Design review of a minibinder against a bacterial DUF302 domain-containing protein

The starting design is a 68-residue, three-helix minibinder that rests its second and third helices against a bacterial DUF302 domain-containing protein.

Target sequence: MDFDYTTTSSKDFDQAVQAVQDEVVKAGMRVLHIHDVQETLGNKGFKREPFKIIEFCNAKDAYDFLKIDIKIGLCLPCKINVYIKDGPASAEASAGKQTFISAMRPIILPQFFPDADFGERPKEIDQIIQGIVNNAK

Starting design: SNFFDYKEMMKDEAIPIFLANQRVDYEFIKDFLKDEDPEERERKLEEFERAMEEFYERFKEMLRKAKQ

In silico complex, binder last:
Amino acid sequence: MDFDYTTTSSKDFDQAVQAVQDEVVKAGMRVLHIHDVQETLGNKGFKREPFKIIEFCNAKDAYDFLKIDIKIGLCLPCKINVYIKDGPASAEASAGKQTFISAMRPIILPQFFPDADFGERPKEIDQIIQGIVNNAK
Amino acid sequence: SNFFDYKEMMKDEAIPIFLANQRVDYEFIKDFLKDEDPEERERKLEEFERAMEEFYERFKEMLRKAKQ
Repeated sequence: MDFDYTTTSSKDFDQAVQAVQDEVVKAGMRVLHIHDVQETLGNKGFKREPFKIIEFCNAKDAYDFLKIDIKIGLCLPCKINVYIKDGPASAEASAGKQTFISAMRPIILPQFFPDADFGERPKEIDQIIQGIVNNAK
Repeated sequence: SNFFDYKEMMKDEAIPIFLANQRVDYEFIKDFLKDEDPEERERKLEEFERAMEEFYERFKEMLRKAKQ
């Protein structure tokens, strides 16, 4: 089983980050936080290419899953990562040539919490997230 | 060496990234529990904290195996 849905994007890094945010909102979800990993690591003296973690949720889904088991919060909120592998540091048009968009798939939840009854909701969210990624790339 | 290249890309940065993400997730859980009964809130936070520690140990084990 693949635990992630990962693709390349033709957009540069900043455009891909914005596209993911826009698609999350179009899907009816809320962006909660964007972690700028490059900045966080830079402040600690480490250099790396751009990397952002976009955290988002549907409030009702988050509520329902956390009521089942608070430990499901290890997998929440939903995250989509945008990052450069071998990409340039500039904003030139070719900056998006090796932009990656990667999402953890919620269909893994029943494997880690086999006693929980998620119904069909993880599969539904999985399709929504794949749609977000496919529309953003 | 494409599999190895991905591991090298994350090797020295993975722990700080993981811990930063865990802090964001912990704040999310605290906010989720903000209106919970104080004793029940403390119990659920302790349960989640223990789970976070176990998950961190598993993540470190994954990193060691990926470096091999």

On helix 2, binder Phe28 meets target Leu32, Leu76 and Pro77, while binder Phe32 lies against target Tyr63, Leu66, Lys67 and Ile70. From helix 3, binder Phe48 and Phe55 both reach target Leu74. All structures and binding effects here are computed, not measured. Each variant is made from the best design so far, called the template, and mutations always refer to the binder.

Put simply, Phe48Trp is predicted to make this binder stick to the target less tightly. The phenylalanine sits against target Ile70, Gly73 and Leu74, whereas the variant cannot be placed reliably. The larger indole may not fit so close to the target helix.

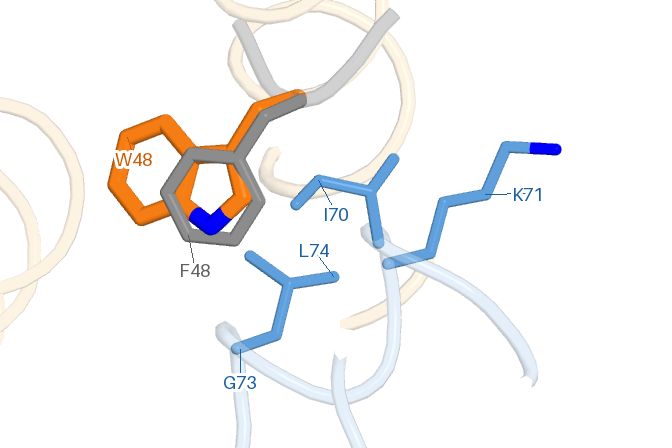
Phe48Trp beside target Ile70, Lys71, Gly73 and Leu74, with the old side chain gray, the new one orange and target residues blue. The close-ups each come from a single predicted structure, whose polar contacts are dashed; the description keeps to bonds found in a majority of the models.

Computed scoring of Phe32Glu places it below the template. The ring that covers target Tyr63, Leu66, Lys67 and Ile70 is gone, and no dependable binding arrangement emerges. A carboxylate probably suits this largely nonpolar patch poorly, despite the nearby lysine.

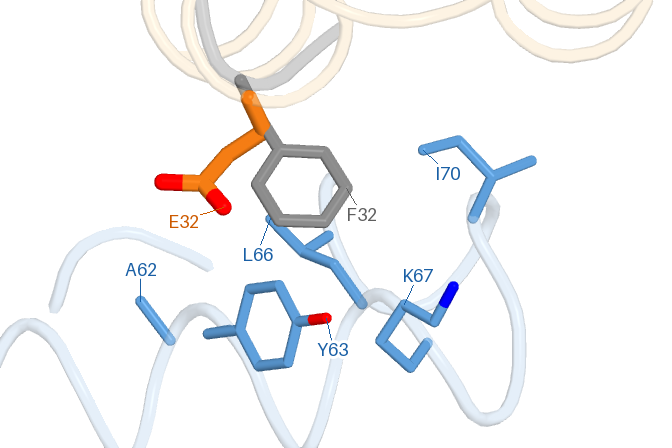
Phe32Glu laid onto the template's pose, near target Tyr63, Leu66, Lys67 and Ile70.

The variant with Phe32Asp and Phe55Ala looks, as modelled, like a worse binder than the template. It removes the rings facing target Leu66 and Leu74, respectively, and its position is uncertain. Either loss of hydrophobic surface could be responsible.

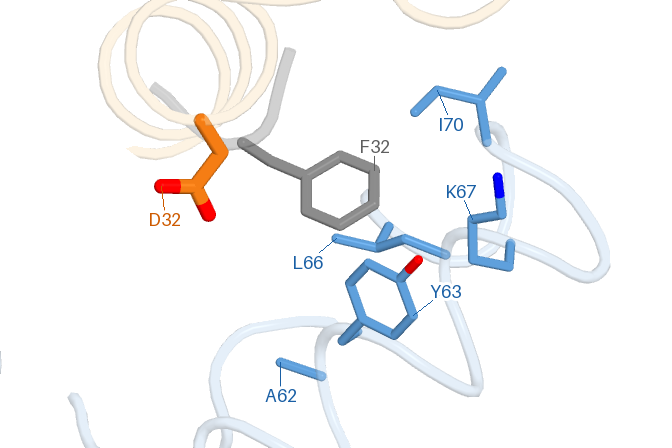
Phe32Asp overlaid on the template's pose, near target Tyr63, Leu66, Lys67 and Ile70.

Together, Met10Phe and Phe32Leu are expected to leave the binder sticking about as before. Position 10, previously without a steady partner, reaches target Val37, Arg48 and Phe51. The leucine keeps target Leu66 and adds Ala62 but gives up Tyr63, Lys67 and Ile70. A gain may be offsetting a loss, and neither mutation is kept.

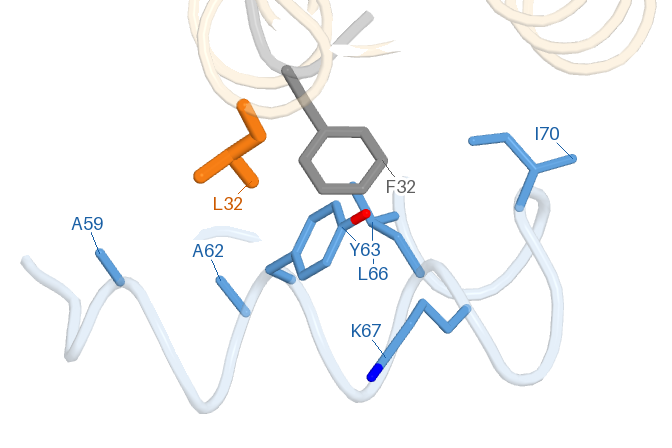
Phe32Leu among target Ala62, Tyr63, Leu66, Lys67 and Ile70.

The prediction for Glu13Tyr with Arg58Met puts the pair below the template. Binder Glu13 touches target Leu41 in the template, while binder Arg58 has no lasting contact. With no trustworthy placement for the variant, the contacts do not explain the decline.

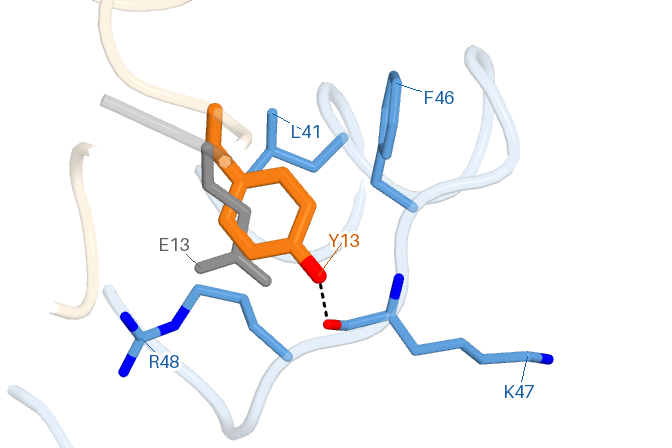
Glu13Tyr near target Leu41, Phe46, Lys47 and Arg48.

The variant combining Phe48Leu and Arg58Phe looks like a weaker binder in the prediction. It trims the side chain facing target Ile70, Gly73 and Leu74 and adds a ring at an unengaged position. How it would sit is unclear, and the two effects cannot be separated.

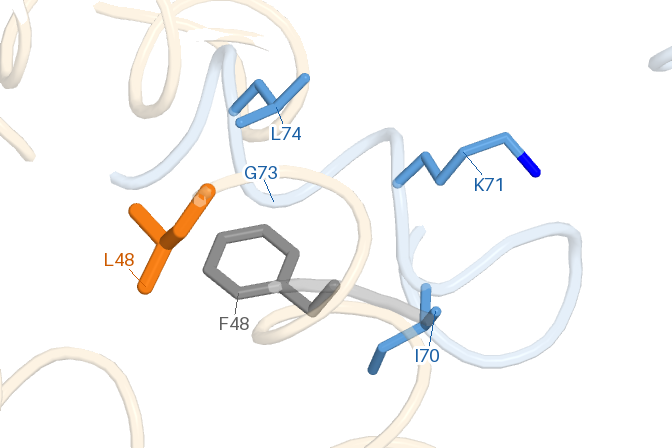
Phe48Leu superimposed on the template's pose, beside target Ile70, Lys71, Gly73 and Leu74.

Asp25Ser with Ile29Val is predicted to make the binder stick far more tightly. The aspartate forms a salt bridge with target Lys79 but lies close to the like charge of target Glu55. Serine instead hydrogen-bonds to target Lys79 and to the backbone of target Gly73 and Leu76, plausibly relieving repulsion while anchoring the helix. The shorter valine keeps target Ile70 and releases Leu66. The binder shifts, bringing its Phe28 against target Ala62 and Leu66. This comparison cannot divide the credit, and both mutations enter the template.

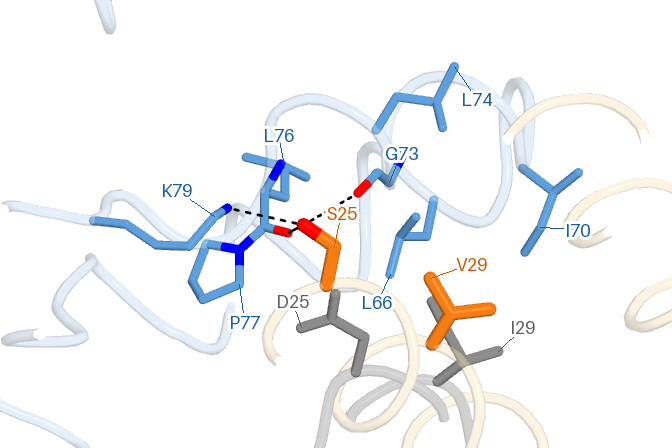
Asp25Ser and Ile29Val with target Leu66, Ile70, Gly73, Leu76 and Lys79.

Computed scoring places Gln22Met above this new template. Glutamine hydrogen-bonds to the backbone of target Leu74, whereas methionine makes nonpolar contact with that residue, and binder Ile17 gains target Phe51. Covering the leucine seems worth more than the hydrogen bond. Met22 is carried forward.

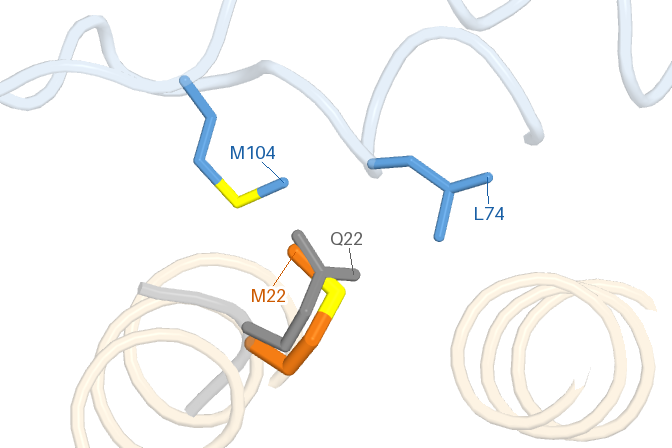
Gln22Met beside target Leu74 and Met104.

The modelled Phe32Met variant looks like a worse binder than the template. Methionine holds target Tyr63 and Leu66 and adds Ala62, but loses Lys67 and Ile70. Binder Phe28 also leaves target Cys57, Tyr63 and Leu66. Despite some gains elsewhere, a flexible chain appears to be an incomplete substitute for the broad ring.

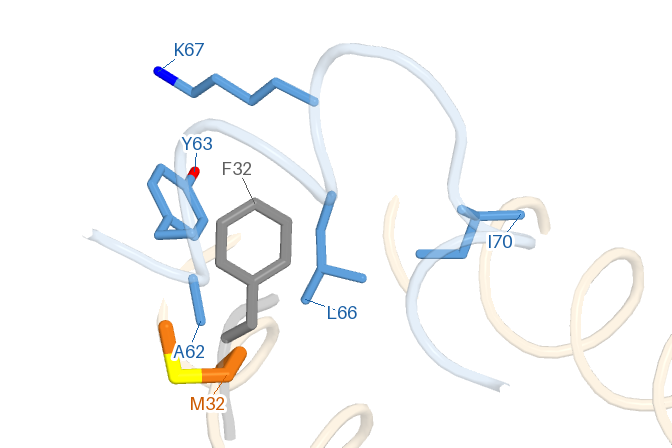
Phe32Met among target Ala62, Tyr63, Leu66, Lys67 and Ile70.

Put simply, Arg23Met with Glu54Lys leaves predicted binding about as it was. Position 23 has no steady partner in either form, and position 54 touches target Phe113 with either charge, presumably through its methylene groups. The template stays unchanged.

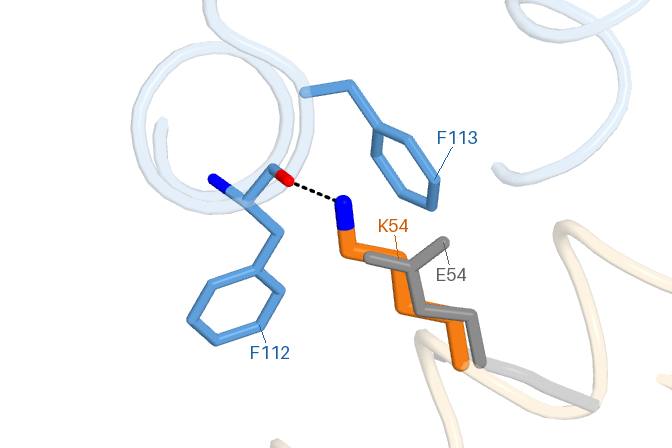
Glu54Lys beside target Phe112 and Phe113.

Scoring of Met9Leu with Phe55Leu puts their predicted binding below the template's. Position 9 remains unengaged. Binder Phe55 now sits in a hydrophobic cluster of target Leu74, Met104, Ile108, Leu109, Phe112 and Phe113, where leucine fails to reach Met104 and Ile108. Binder Met22 also loses target Leu74. The contacts point to position 55 as the likelier cause.

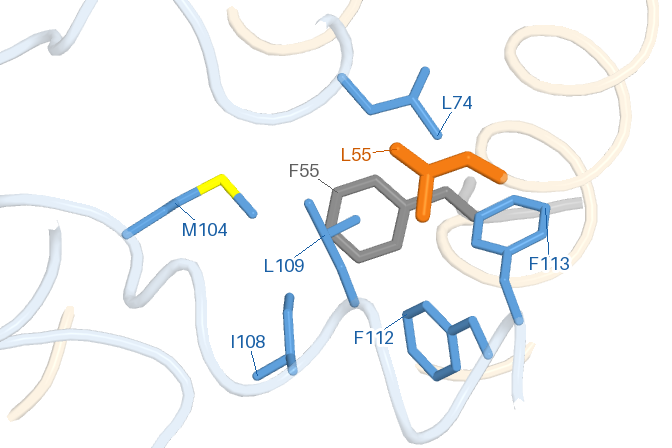
Phe55Leu, from the double mutant, among target Leu74, Met104, Ile108, Leu109, Phe112 and Phe113.

The variant with Phe55Leu alone looks like a far worse binder than the template in the calculation. The same contacts disappear, supporting the idea that this pocket needs the ring's full reach. They do not explain why the drop is milder alongside Met9Leu.

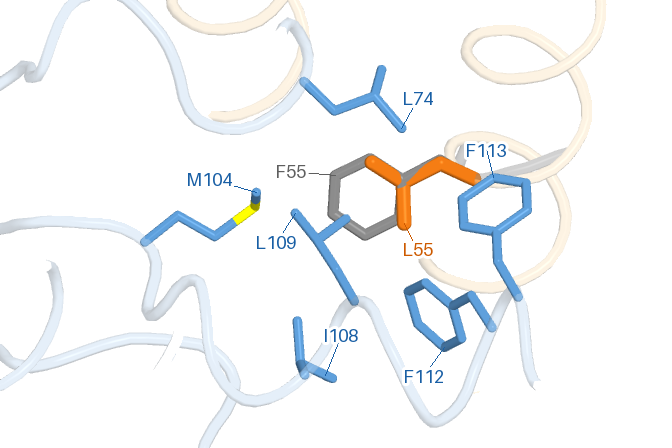
Phe55Leu alone among target Leu74, Met104, Ile108, Leu109, Phe112 and Phe113.

With Val24Ile and Lys44Arg, the binder is expected to stick much as before. Isoleucine retains target Ile53, Glu55, Pro77 and Lys79 and adds His35. Arginine settles against target Ile70, which the lysine only grazes, while binder Phe32 loses that partner. The rearrangement brings no clear benefit and is not kept.

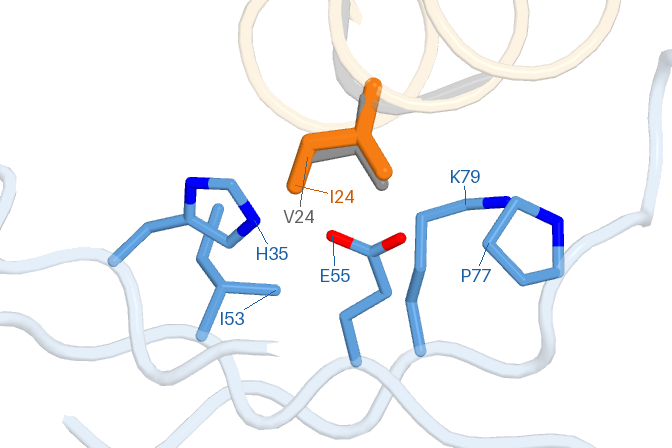
Val24Ile with target His35, Ile53, Glu55, Pro77 and Lys79.

Computed scoring of Val29Ile, a return to the starting residue, places it below the template. Isoleucine reaches beyond target Ile70 to Leu66 and Gly73, but binder Phe28 loses target Cys57 and Tyr63, and binder Asp31 loses its hydrogen bond to that tyrosine. The extra bulk may prop the helix away, suggesting that valine contributes to the earlier paired gain.

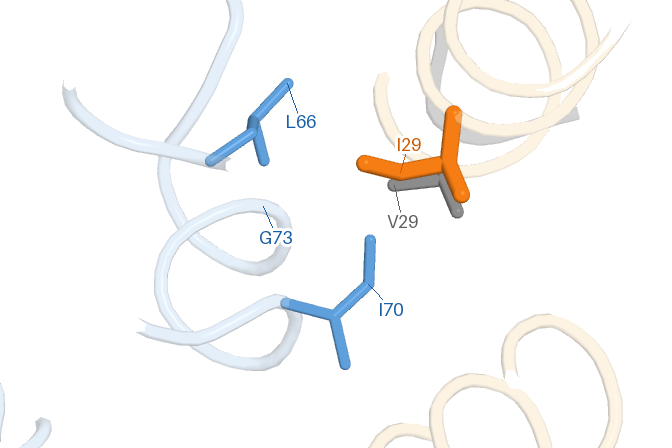
Val29Ile beside target Leu66, Ile70 and Gly73.

The variant with Phe48Leu on its own looks, as modelled, like a poorer binder than the template. Leucine still meets target Ile70, Gly73 and Leu74. Although some contacts appear elsewhere, binder Met22, Val24 and Phe28 lose target Leu74, Pro77 and Cys57, respectively. The ring may therefore help seat the neighbouring helix.

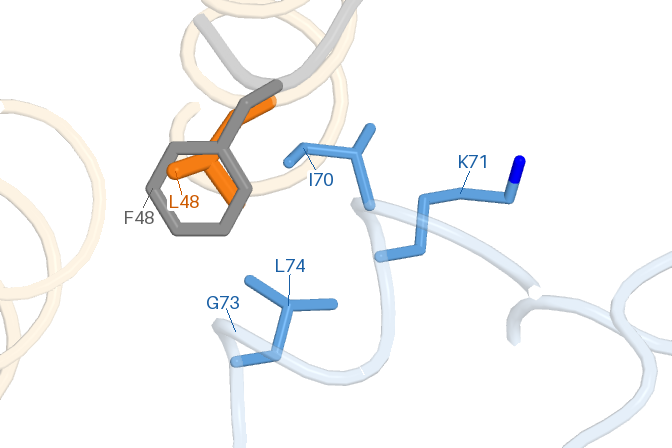
Phe48Leu beside target Ile70, Lys71, Gly73 and Leu74.

Pro16Gln is predicted to make the binder hold the target more tightly. Proline has no steady contact, whereas glutamine lies against target Leu41 and hydrogen-bonds to target Arg48. Binder Glu13 also gains a hydrogen bond to the backbone of target Asp86. Replacing proline restores a backbone NH, which may steady the helix too. Gln16 joins the template.

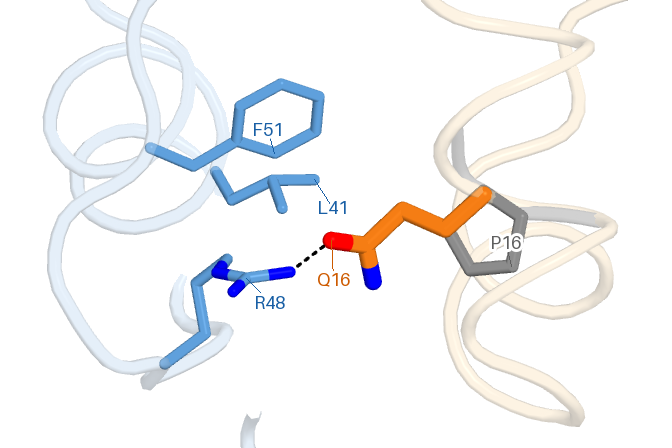
Pro16Gln near target Leu41, Arg48 and Phe51.

The prediction for Phe28Ile places it far below the template. Isoleucine keeps target Leu76 and Pro77 and picks up Leu32, but no longer spans to Ala62, Tyr63 and Leu66. The binder moves, and its distant Tyr6 leaves target Leu41, Lys44 and Phe46. The ring seems to help set the whole binder's orientation.

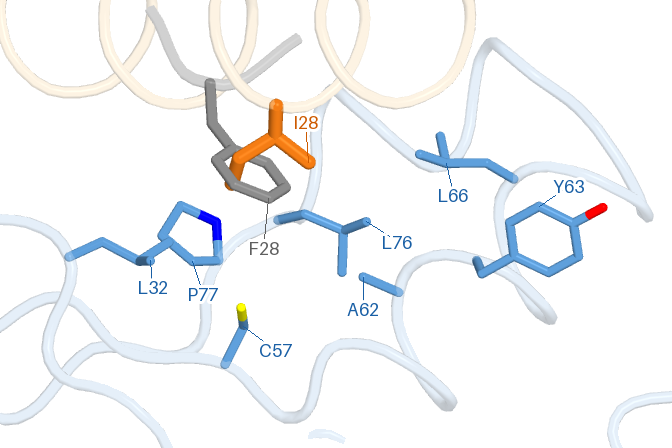
Phe28Ile among target Leu32, Ala62, Tyr63, Leu66, Leu76 and Pro77.

The computed Val24Gln variant looks like a far worse binder than the template. Valine nestles among target His35, Ile53, Glu55, Pro77 and Lys79, while glutamine touches only target His33 and Glu55. Again the binder shifts and its Tyr6 loses the same partners. A longer, polar side chain probably cannot settle into this recess.

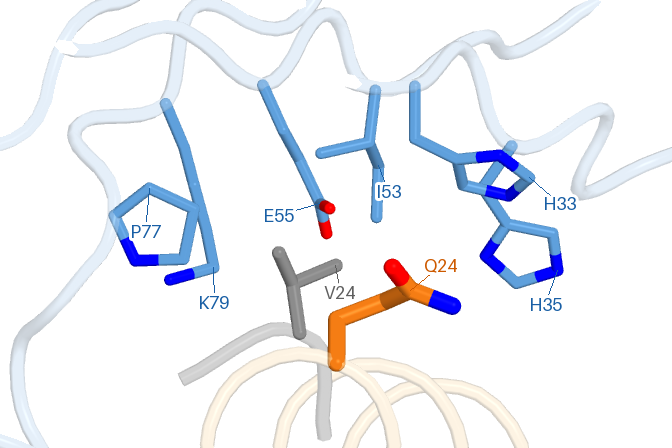
Val24Gln with target His33, His35, Ile53, Glu55, Pro77 and Lys79.

The best design overall carries Pro16Gln, Gln22Met, Asp25Ser and Ile29Val. It is predicted to bind far better than the starting design, and its interface is modelled with confidence.

Final design: SNFFDYKEMMKDEAIQIFLANMRVSYEFVKDFLKDEDPEERERKLEEFERAMEEFYERFKEMLRKAKQ

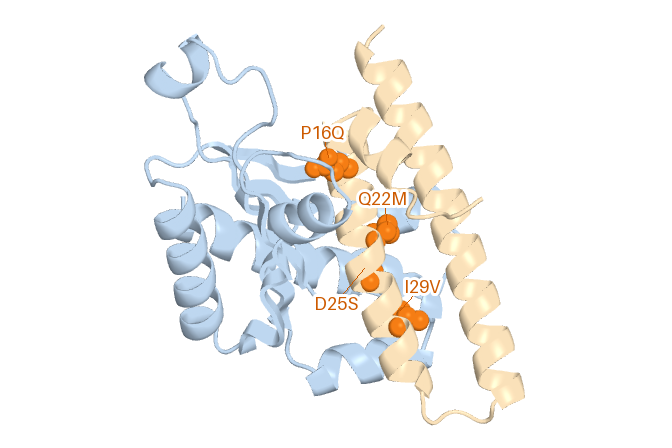
The whole final complex, with the target pale blue, the binder pale orange and the side chains that differ from the start as orange spheres.

Against this target, the predictions favor an interface carried by phenylalanines at binder positions 28, 32, 48 and 55. Phe28 bridges the target helix around Leu66 and the loop at Leu76, Phe32 and Phe48 flank target Ile70, and Phe55 fills the cluster around target Met104 and Ile108. Between them, the favored binder residues are compact: valine at 24 (isoleucine appears tolerated), valine at 29, and serine at 25 to bond with the target backbone, although serine is never tested alone. The predictions also prefer methionine at 22 over target Leu74 and glutamine at 16 facing target Arg48.

They argue against shrinking the phenylalanines, enlarging position 48 to tryptophan, placing an acid at 32, putting a long polar chain at 24 or adding bulk at 29. Binder positions 23 and 54 appear more forgiving. Extra contacts at a mutated position do not ensure better predicted binding, especially when its neighbours lose theirs.